Antibody mutations against an EF-hand domain-containing protein

This site on an EF-hand domain-containing protein poses a chemical problem: much of it is loop, with charged side chains and exposed backbone lying beside nonpolar patches. A binder must cover those patches while making up for the water it strips from polar groups. All structures and changes in binding described here are computed, not measured.

Target sequence: MTYAKHNAKRGAKSAAKKYYKHWAESGLGKGNVLMEARGEKIVRQVEIYGTKMVWADEHAHSDDRFLLADQPVSFLDFDEDDEISAREFEAAWKKAREATGYPV

Starting antibody Fv: VH: EVQLVQSGAEVKKPGSSVKVSCKASGYTFTDFAVSWVRQAPGQGLEWMGEIIPIIDTAYYAQKFQGRVTITADESTSTAYMELSSLRSEDTAVYYCARSPFFHRTLLQYWGQGTLVTVSS VL: NFMLTQPHSVSESPGKTVTISCTRSSGSIDYYTVQWYQQRPGSAPTTVIYRDDNRFSGVPDRFSGSIDSSSNSASLTISGLKTEDEADYYCQSADYSNDELVFGGGTKLTVL

This is the structural model for those sequences.
Amino acid sequence: MTYAKHNAKRGAKSAAKKYYKHWAESGLGKGNVLMEARGEKIVRQVEIYGTKMVWADEHAHSDDRFLLADQPVSFLDFDEDDEISAREFEAAWKKAREATGYPV
Amino acid sequence: EVQLVQSGAEVKKPGSSVKVSCKASGYTFTDFAVSWVRQAPGQGLEWMGEIIPIIDTAYYAQKFQGRVTITADESTSTAYMELSSLRSEDTAVYYCARSPFFHRTLLQYWGQGTLVTVSS
Amino acid sequence: NFMLTQPHSVSESPGKTVTISCTRSSGSIDYYTVQWYQQRPGSAPTTVIYRDDNRFSGVPDRFSGSIDSSSNSASLTISGLKTEDEADYYCQSADYSNDELVFGGGTKLTVL
Repeated sequence: MTYAKHNAKRGAKSAAKKYYKHWAESGLGKGNVLMEARGEKIVRQVEIYGTKMVWADEHAHSDDRFLLADQPVSFLDFDEDDEISAREFEAAWKKAREATGYPV
Repeated sequence: EVQLVQSGAEVKKPGSSVKVSCKASGYTFTDFAVSWVRQAPGQGLEWMGEIIPIIDTAYYAQKFQGRVTITADESTSTAYMELSSLRSEDTAVYYCARSPFFHRTLLQYWGQGTLVTVSS
Repeated sequence: NFMLTQPHSVSESPGKTVTISCTRSSGSIDYYTVQWYQQRPGSAPTTVIYRDDNRFSGVPDRFSGSIDSSSNSASLTISGLKTEDEADYYCQSADYSNDELVFGGGTKLTVL
């Protein structure tokens, strides 16, 4: 499932990190996905469905159902309203790691 | 243990249709997508399409649009691929494969394959 | 609308290292993930590498994946080559503009 979208970020060329949050739905119900992007690649991800949390990074994941997104950022359906702070992402990351028994 | 068990080999005449089944076990069927990939004798792999059971939505490769129908039956944890207007060049082994819902490009586990032979 | 080009065949002796290339014809390989699959004769494919360099469950650490941005290519490297590694290997990436998966043409690895 892919929603094609033209690249809206002109001049974004560095490995500077950006953070996004968007509503999501899965077999665990309705919730949100939070993403850390480095350029066009998603490098960390948290999904929260009520009290259930899952996380993934480039090498590991808490649940085989919820792997790191492989779409380029420009093909994800994010706009400026979806952008969040690093602080909000890191808080969610810490919670998800703790909830699944992993160090922070 | 994740398993994808496909229906048996079929011999078909040109112009007919074939419907291959793929029964999933060892996981929650609606948490994943199912793709279909074929391989003609001595040839490479060719993606045909996928079904995302939780939203009941199928996507098809442009080459097969209009001839392939991919469906899922959640109650039996079974995906189906139907290819119509068969030609001799449709002779191939047809595979189903499970992919993560969010990471749709990875084919994690594969069925054993179903040989479909189209001969006059 | 891109192609993934692999060598038709490669061969190497047991215990040695082989590298199988996969060159993307258009679009930057840095923006897309590459998967690798192994298919032994008469068998279904099995998953080896996903997201460029991650080994799938049960895959020995002598299998590794890498990306070379300058040549716009991915590579599968098999060290300590064993006779059981004799198989066809396919790289794969997604074409997000057309909602399709694209496979390379496959590489036959012979272990002699």

The prefixes H: and L: mark the antibody's heavy and light chains, each numbered sequentially. Numbered residues without a prefix belong to the target. Each variant is compared with the parent sequence, the best design up to that point.

Consider H:p.Leu106Trp, in CDR-H3, where the leucine only grazes Leu67. Does it raise, lower, or preserve predicted binding?

Result: It lowers predicted binding, and leucine stays. The variant cannot be placed reliably on the target, so it is only a guess that the bulky indole lacks room.

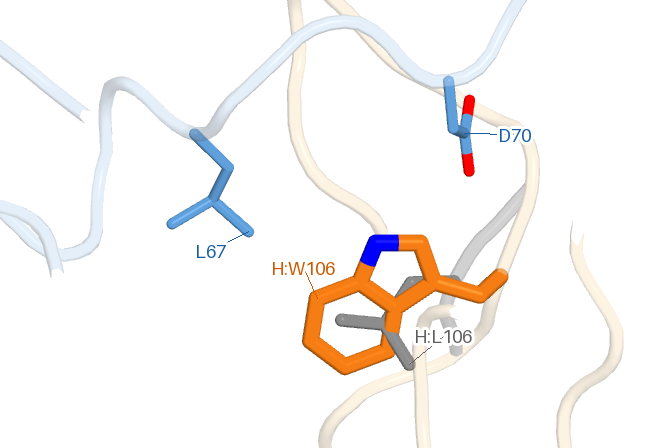
H:p.Leu106Trp near Leu67 and Asp70, with the old side chain in gray, the new one in orange and target residues in blue. Each close-up shows one of several predicted models, with close polar atoms joined by dashes; the text follows the consensus of the predictions, so the two can differ.

The next variant pairs H:p.Arg104Trp in CDR-H3 with L:p.Thr33Arg in CDR-L1. H:Arg104 rests against Met1, while L:Thr33 touches and hydrogen-bonds to Asp70. Is the variant expected to bind worse than the parent sequence?

Result: Yes, it is predicted to be worse, and both mutations are dropped. No dependable binding arrangement emerges, and neither mutation can be blamed individually.

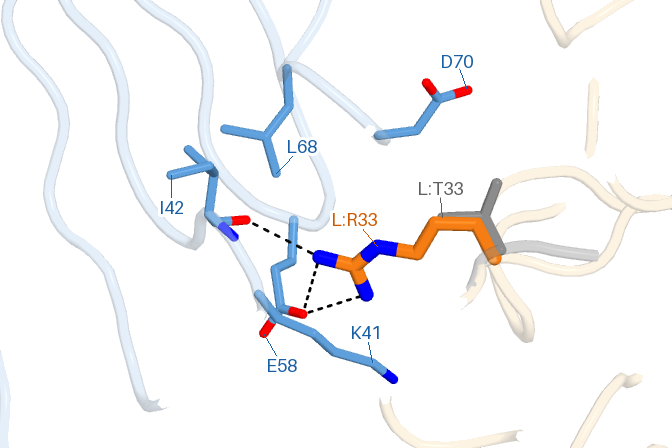
L:p.Thr33Arg with Lys41, Ile42, Glu58, Leu68 and Asp70.

In CDR-H3, H:Phe102 brushes Val33, Met35, Gln45, Leu67 and Ala69. Is H:p.Phe102Leu predicted to strengthen or weaken binding?

Result: It is predicted to strengthen binding and joins the parent sequence. Leucine makes light contact with Gln45, Glu47, Leu67, Asp70 and Gln71. A smaller, more flexible side chain may settle beside this target loop more easily than a flat ring.

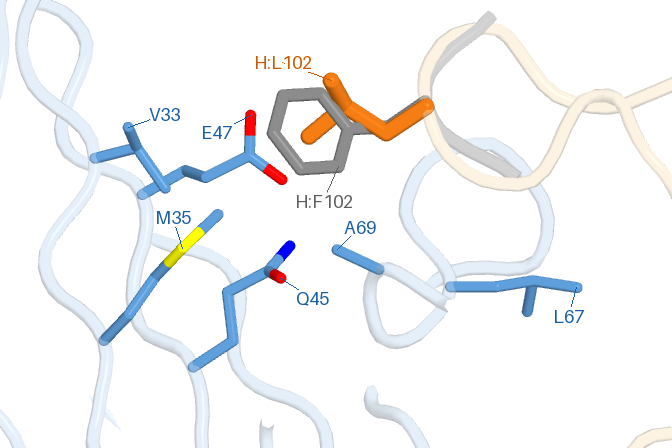
H:p.Phe102Leu among Val33, Met35, Gln45, Glu47, Leu67 and Ala69.

Consider L:p.Asp53Asn, in CDR-L2, where the aspartate just reaches His59. Does it raise, lower, or preserve modelled binding?

Result: It lowers modelled binding, so aspartate remains. Asparagine has no lasting contact with the target. Since the two are similar in shape, the negative charge may matter, although so faint a contact is thin evidence.

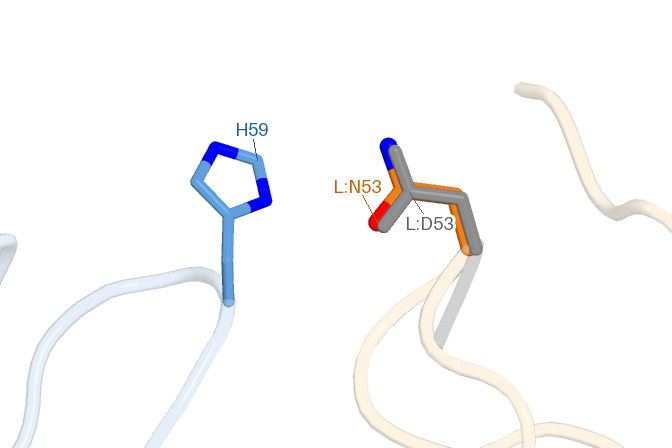
L:p.Asp53Asn beside His59.

L:Asn98, in CDR-L3, makes no consistent contact with the target. Is the L:p.Asn98Ser variant expected to bind worse than the parent sequence?

Result: Yes, far worse in the prediction, and it is set aside. The variant has no reliable placement, and the contacts do not explain the loss. Asparagine might help shape its own loop.

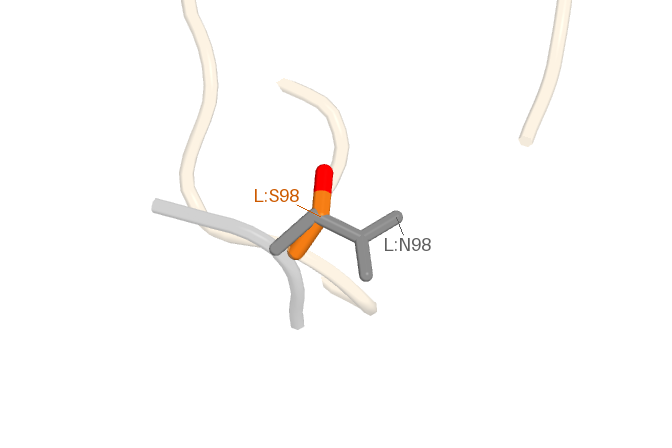
L:p.Asn98Ser laid onto the parent's pose, with no target residue close enough to draw.

In CDR-L2, L:Arg51 lies against Leu68 and hydrogen-bonds to the Ala69 backbone. Is L:p.Arg51Met predicted to strengthen or weaken binding?

Result: It is predicted to weaken binding greatly, and arginine is retained. No convincing complex emerges. Methionine offers a long nonpolar side chain that cannot donate hydrogen bonds, which suggests that packing alone is insufficient here.

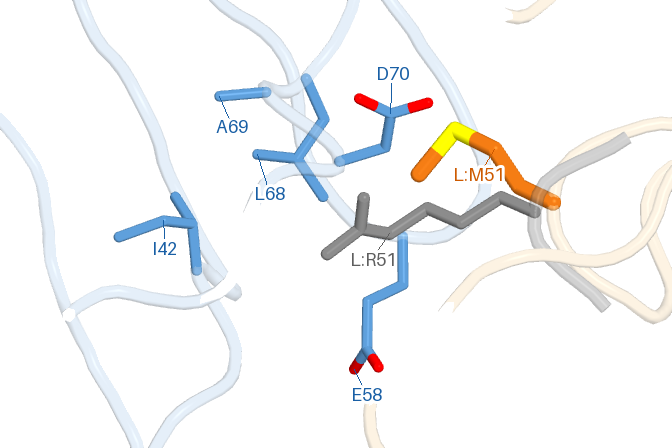
L:p.Arg51Met with Ile42, Glu58, Leu68, Ala69 and Asp70.

Consider L:p.Tyr96Phe, in CDR-L3. The tyrosine covers Asp70, Gln71, Pro72 and Phe75, and hydrogen-bonds to both the side chain and the backbone of Asp70. Does the mutation raise, lower, or preserve predicted binding?

Result: It raises predicted binding and is carried forward. Phenylalanine covers the same residues without the hydrogen bonds, and the bond from L:Thr33 to Asp70 also disappears. The ring seems to be what counts. A buried hydroxyl must shed water, and its bonds may not repay that cost.

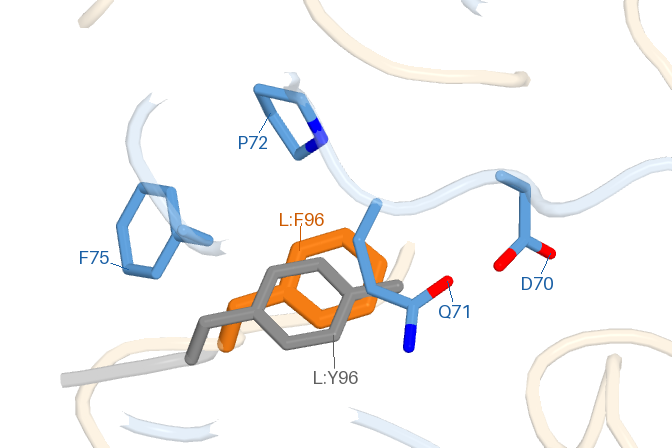
L:p.Tyr96Phe beside Asp70, Gln71, Pro72 and Phe75.

H:Leu102 now lightly touches Tyr3, Gln45, Glu47, Leu67, Asp70 and Gln71. Is the H:p.Leu102Tyr variant expected to bind worse than the parent sequence?

Result: Yes, predicted binding is much worse, so leucine stays. The new contacts are uncertain, but together with the phenylalanine comparison, the outcome suggests that aromatic rings suit this position poorly.

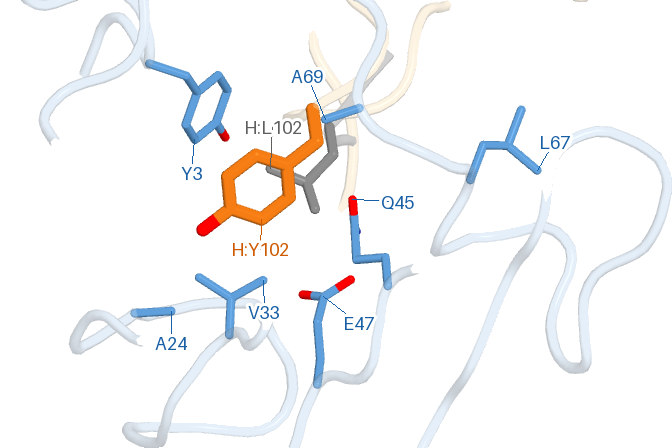
H:p.Leu102Tyr among Tyr3, Ala24, Val33, Gln45, Glu47, Leu67 and Ala69.

H:Pro100, in CDR-H3, sits against Leu67. Is H:p.Pro100Trp predicted to strengthen or weaken binding?

Result: It is predicted to weaken binding and is discarded. The antibody sits differently on the target, with tryptophan against Leu76 and Asp77. Compact, rigid proline may support a loop shape that the original arrangement needs.

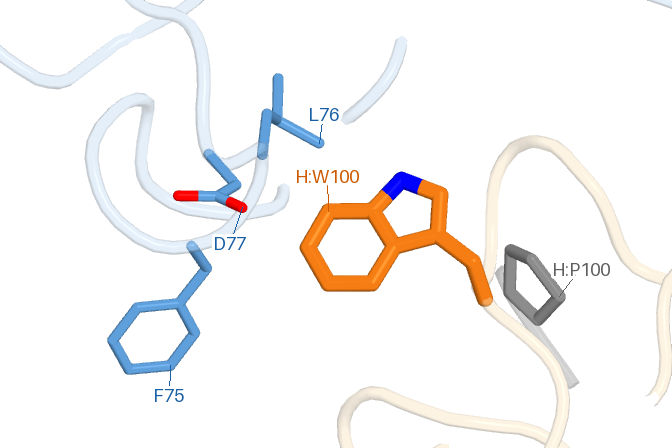
H:p.Pro100Trp near Phe75, Leu76 and Asp77, with the parent antibody laid onto the new pose.

Consider H:p.Leu102Trp, which replaces the leucine skimming Gln45, Glu47, Leu67 and their neighbours. Does it raise, lower, or preserve computed binding?

Result: It lowers computed binding, and leucine is kept. Tryptophan contacts Val33, Met35, Glu47 and Ala69 and hydrogen-bonds to Glu47. Further bonds link H:Asp31 to the Gly27 backbone and the L:Asp30 backbone to Lys41. However, H:Phe32 leaves Asp64, and L:Arg51 loses its bond to the Ala69 backbone. Accommodating the ring may cost more elsewhere than it gains locally.

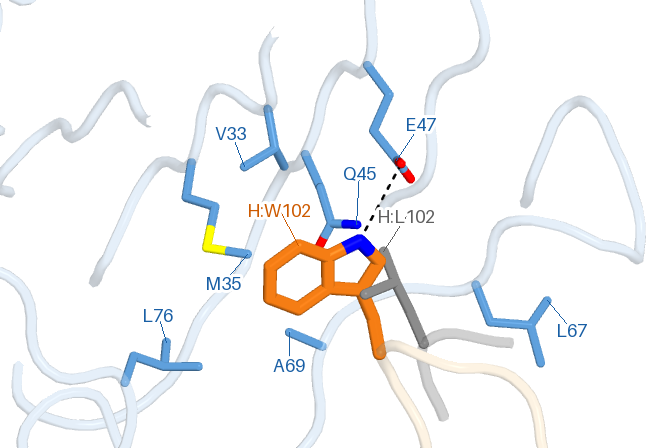
H:p.Leu102Trp among Val33, Met35, Gln45, Glu47, Leu67, Ala69 and Leu76.

L:Tyr31, in CDR-L1, leans on Glu40. Is the L:p.Tyr31Ile variant expected to bind worse than the parent sequence?

Result: No, it is predicted to be better and becomes the parent sequence. Isoleucine meets both Glu40 and Pro72, and the L:Asp30 backbone gains a hydrogen bond to Lys41. The shorter, branched side chain may let the loop approach more closely.

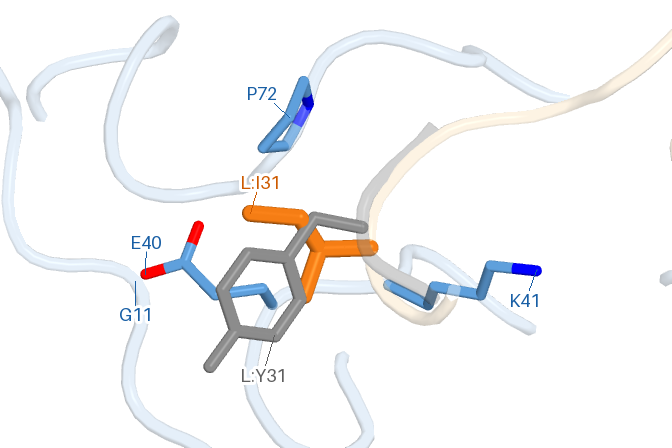
L:p.Tyr31Ile with Gly11, Glu40, Lys41 and Pro72.

L:Arg51 now hydrogen-bonds to the backbones of Ile42 and Ala69 while resting on Leu68. Is L:p.Arg51Lys predicted to strengthen or weaken binding?

Result: It is predicted to weaken binding sharply, so arginine stays. Lysine keeps the Leu68 contact but makes neither bond, and L:Ile31 parts from Pro72. Neither lysine's charge nor methionine's nonpolar chain is an adequate substitute, probably because arginine's broad guanidinium group can bridge separate backbone carbonyls.

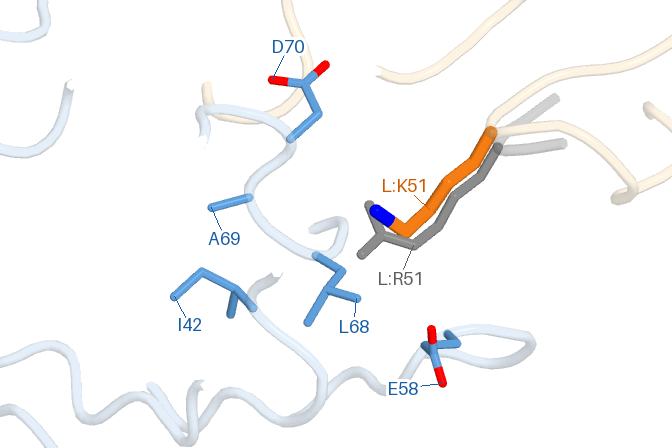
L:p.Arg51Lys with Ile42, Glu58, Leu68, Ala69 and Asp70.

Consider L:p.Ile31Leu, which exchanges the side chain against Glu40 and Pro72 for its isomer. Does it raise, lower, or preserve predicted binding?

Result: It lowers predicted binding, and isoleucine remains. Leucine touches the same residues, so the contacts offer no explanation. Branching nearer the backbone may give isoleucine a better fit.

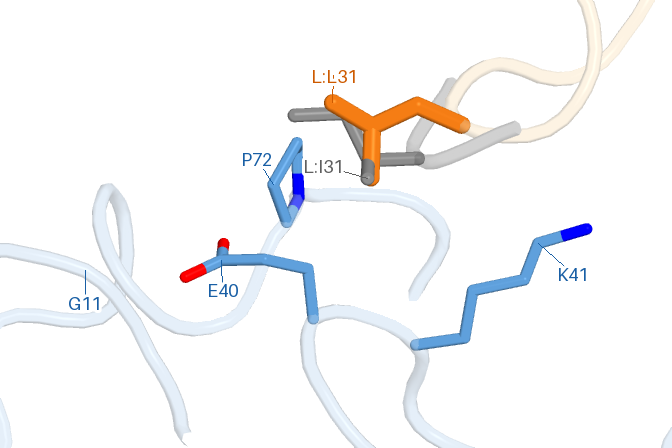
L:p.Ile31Leu with Gly11, Glu40, Lys41 and Pro72.

Another variant combines H:p.Thr105Ser in CDR-H3 with L:p.Thr33Val in CDR-L1. Both threonines touch Asp70, and H:Thr105 also hydrogen-bonds to it. Is the variant expected to bind worse than the parent sequence?

Result: No, predicted binding is better, and both mutations are kept. H:Ser105 bonds to Asp70 through its side chain and backbone, while L:Val33 maintains the packing. H:Leu102 gains contact with Ala69 and a backbone-to-backbone hydrogen bond with Asp70. Serine may let CDR-H3 settle closer, and valine removes a hydroxyl that no longer bonds to Asp70, but their contributions cannot be separated.

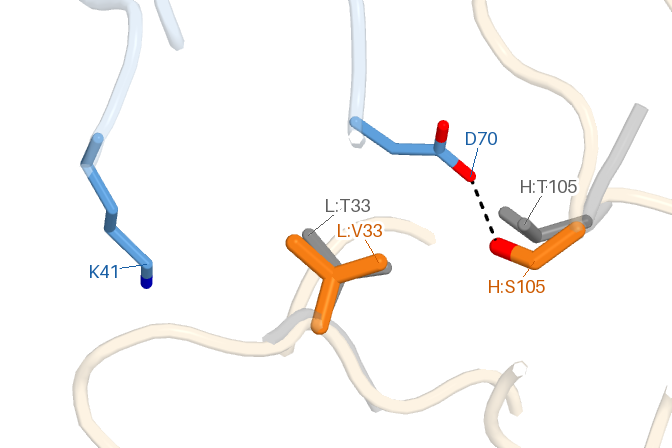
H:p.Thr105Ser and L:p.Thr33Val near Lys41 and Asp70.

The framework residue L:Tyr50 makes only glancing contact with His61. Is L:p.Tyr50Leu predicted to strengthen or weaken binding?

Result: It is predicted to weaken binding greatly, and tyrosine is retained. Leucine finds no stable target contact, and the contacts of CDR-H3 shift. H:Phe101 reaches Ser26, and H:Leu102 and H:His103 meet Phe66. Meanwhile, H:Leu102 loses its Ala69 contact and Asp70 bond, and H:His103 stops packing against Asp70. The tyrosine may therefore brace CDR-H3.

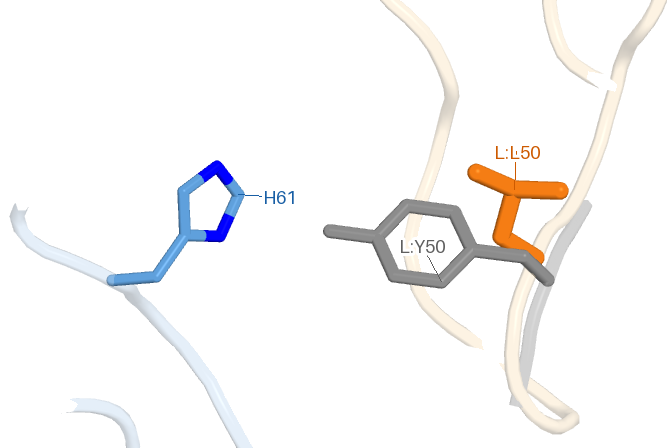
L:p.Tyr50Leu beside His61.

Consider H:p.Leu102Val. The leucine now rests on Ala69 and shares a backbone hydrogen bond with Asp70. Does the mutation raise, lower, or preserve modelled binding?

Result: It roughly preserves modelled binding, and the parent sequence is unchanged. Valine contacts Phe66 and Ala69, and its backbone bonds to that of Arg65. H:Phe101 gains a similar bond to Arg65 and touches Ser26 and Phe66. The loop apparently trades one set of contacts for a comparable one.

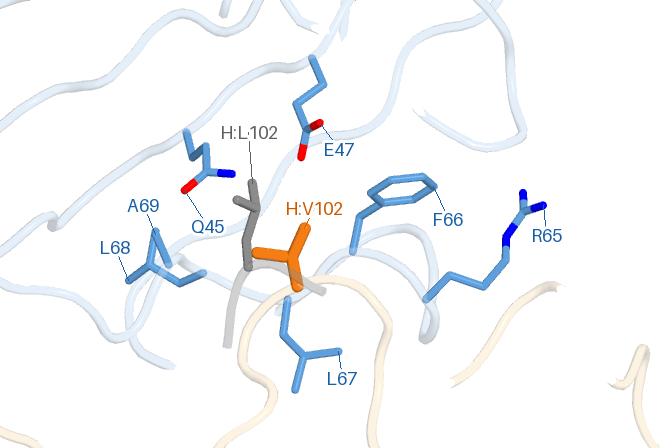
H:p.Leu102Val among Gln45, Glu47, Arg65, Phe66, Leu67, Leu68 and Ala69.

H:Ile54, in CDR-H2, only brushes Ser26 and Gly27. Is the H:p.Ile54Leu variant expected to bind worse than the parent sequence?

Result: No, it is predicted to be better and is adopted. Leucine lies against Glu25, Ser26 and Gly27, and L:Arg51 gains contact with Glu58. Moving the branch outward probably puts more of the side chain within reach of this surface.

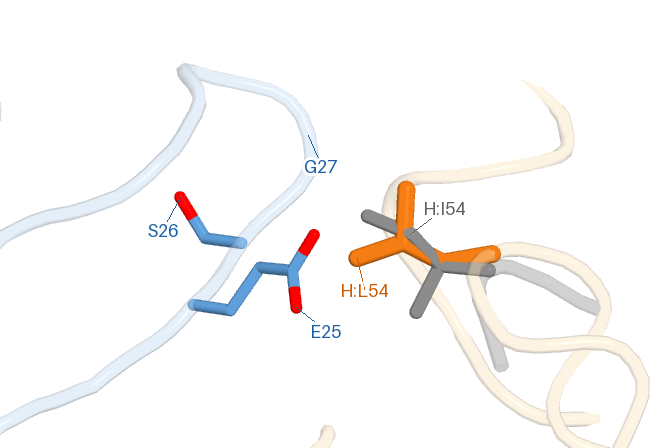
H:p.Ile54Leu beside Glu25, Ser26 and Gly27.

The best design overall carries H:p.Ile54Leu, H:p.Phe102Leu, H:p.Thr105Ser, L:p.Tyr31Ile, L:p.Thr33Val and L:p.Tyr96Phe. It is predicted to bind far better than the starting antibody, and its interface is modelled with confidence.

Final sequence: VH: EVQLVQSGAEVKKPGSSVKVSCKASGYTFTDFAVSWVRQAPGQGLEWMGEIIPLIDTAYYAQKFQGRVTITADESTSTAYMELSSLRSEDTAVYYCARSPFLHRSLLQYWGQGTLVTVSS VL: NFMLTQPHSVSESPGKTVTISCTRSSGSIDIYVVQWYQQRPGSAPTTVIYRDDNRFSGVPDRFSGSIDSSSNSASLTISGLKTEDEADYYCQSADFSNDELVFGGGTKLTVL

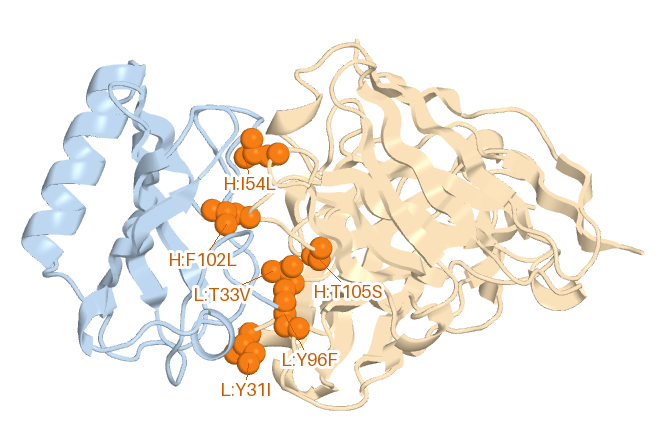
The whole final complex, with the target in pale blue, the antibody in pale orange and the side chains that differ from the start as orange spheres.

The predictions favor a binder centred on the target loop from Leu67 to Pro72. Asp70 takes hydrogen bonds from H:His103, H:Ser105 and the backbones of H:Leu102 and H:Arg104. Nonpolar side chains lie alongside: L:Val33, tested only together with H:Ser105, and L:Phe96, whose ring extends over Pro72 and Phe75. L:Arg51 supplies a guanidinium group for the Ile42 and Ala69 backbones. Salt bridges from H:Asp31 to Arg65 and from L:Asp52 to Lys41 flank this centre, although no variant tests them.

The predictions also favor aliphatic side chains of particular shapes: leucine or valine at H:102, isoleucine at L:31 and leucine at H:54. They argue against aromatic rings at H:102, tryptophan at H:100 or H:106, and lysine or methionine at L:51. They favor keeping L:Tyr50, L:Asp53 and L:Asn98 as well, since a residue with little or no target contact can still be costly to replace.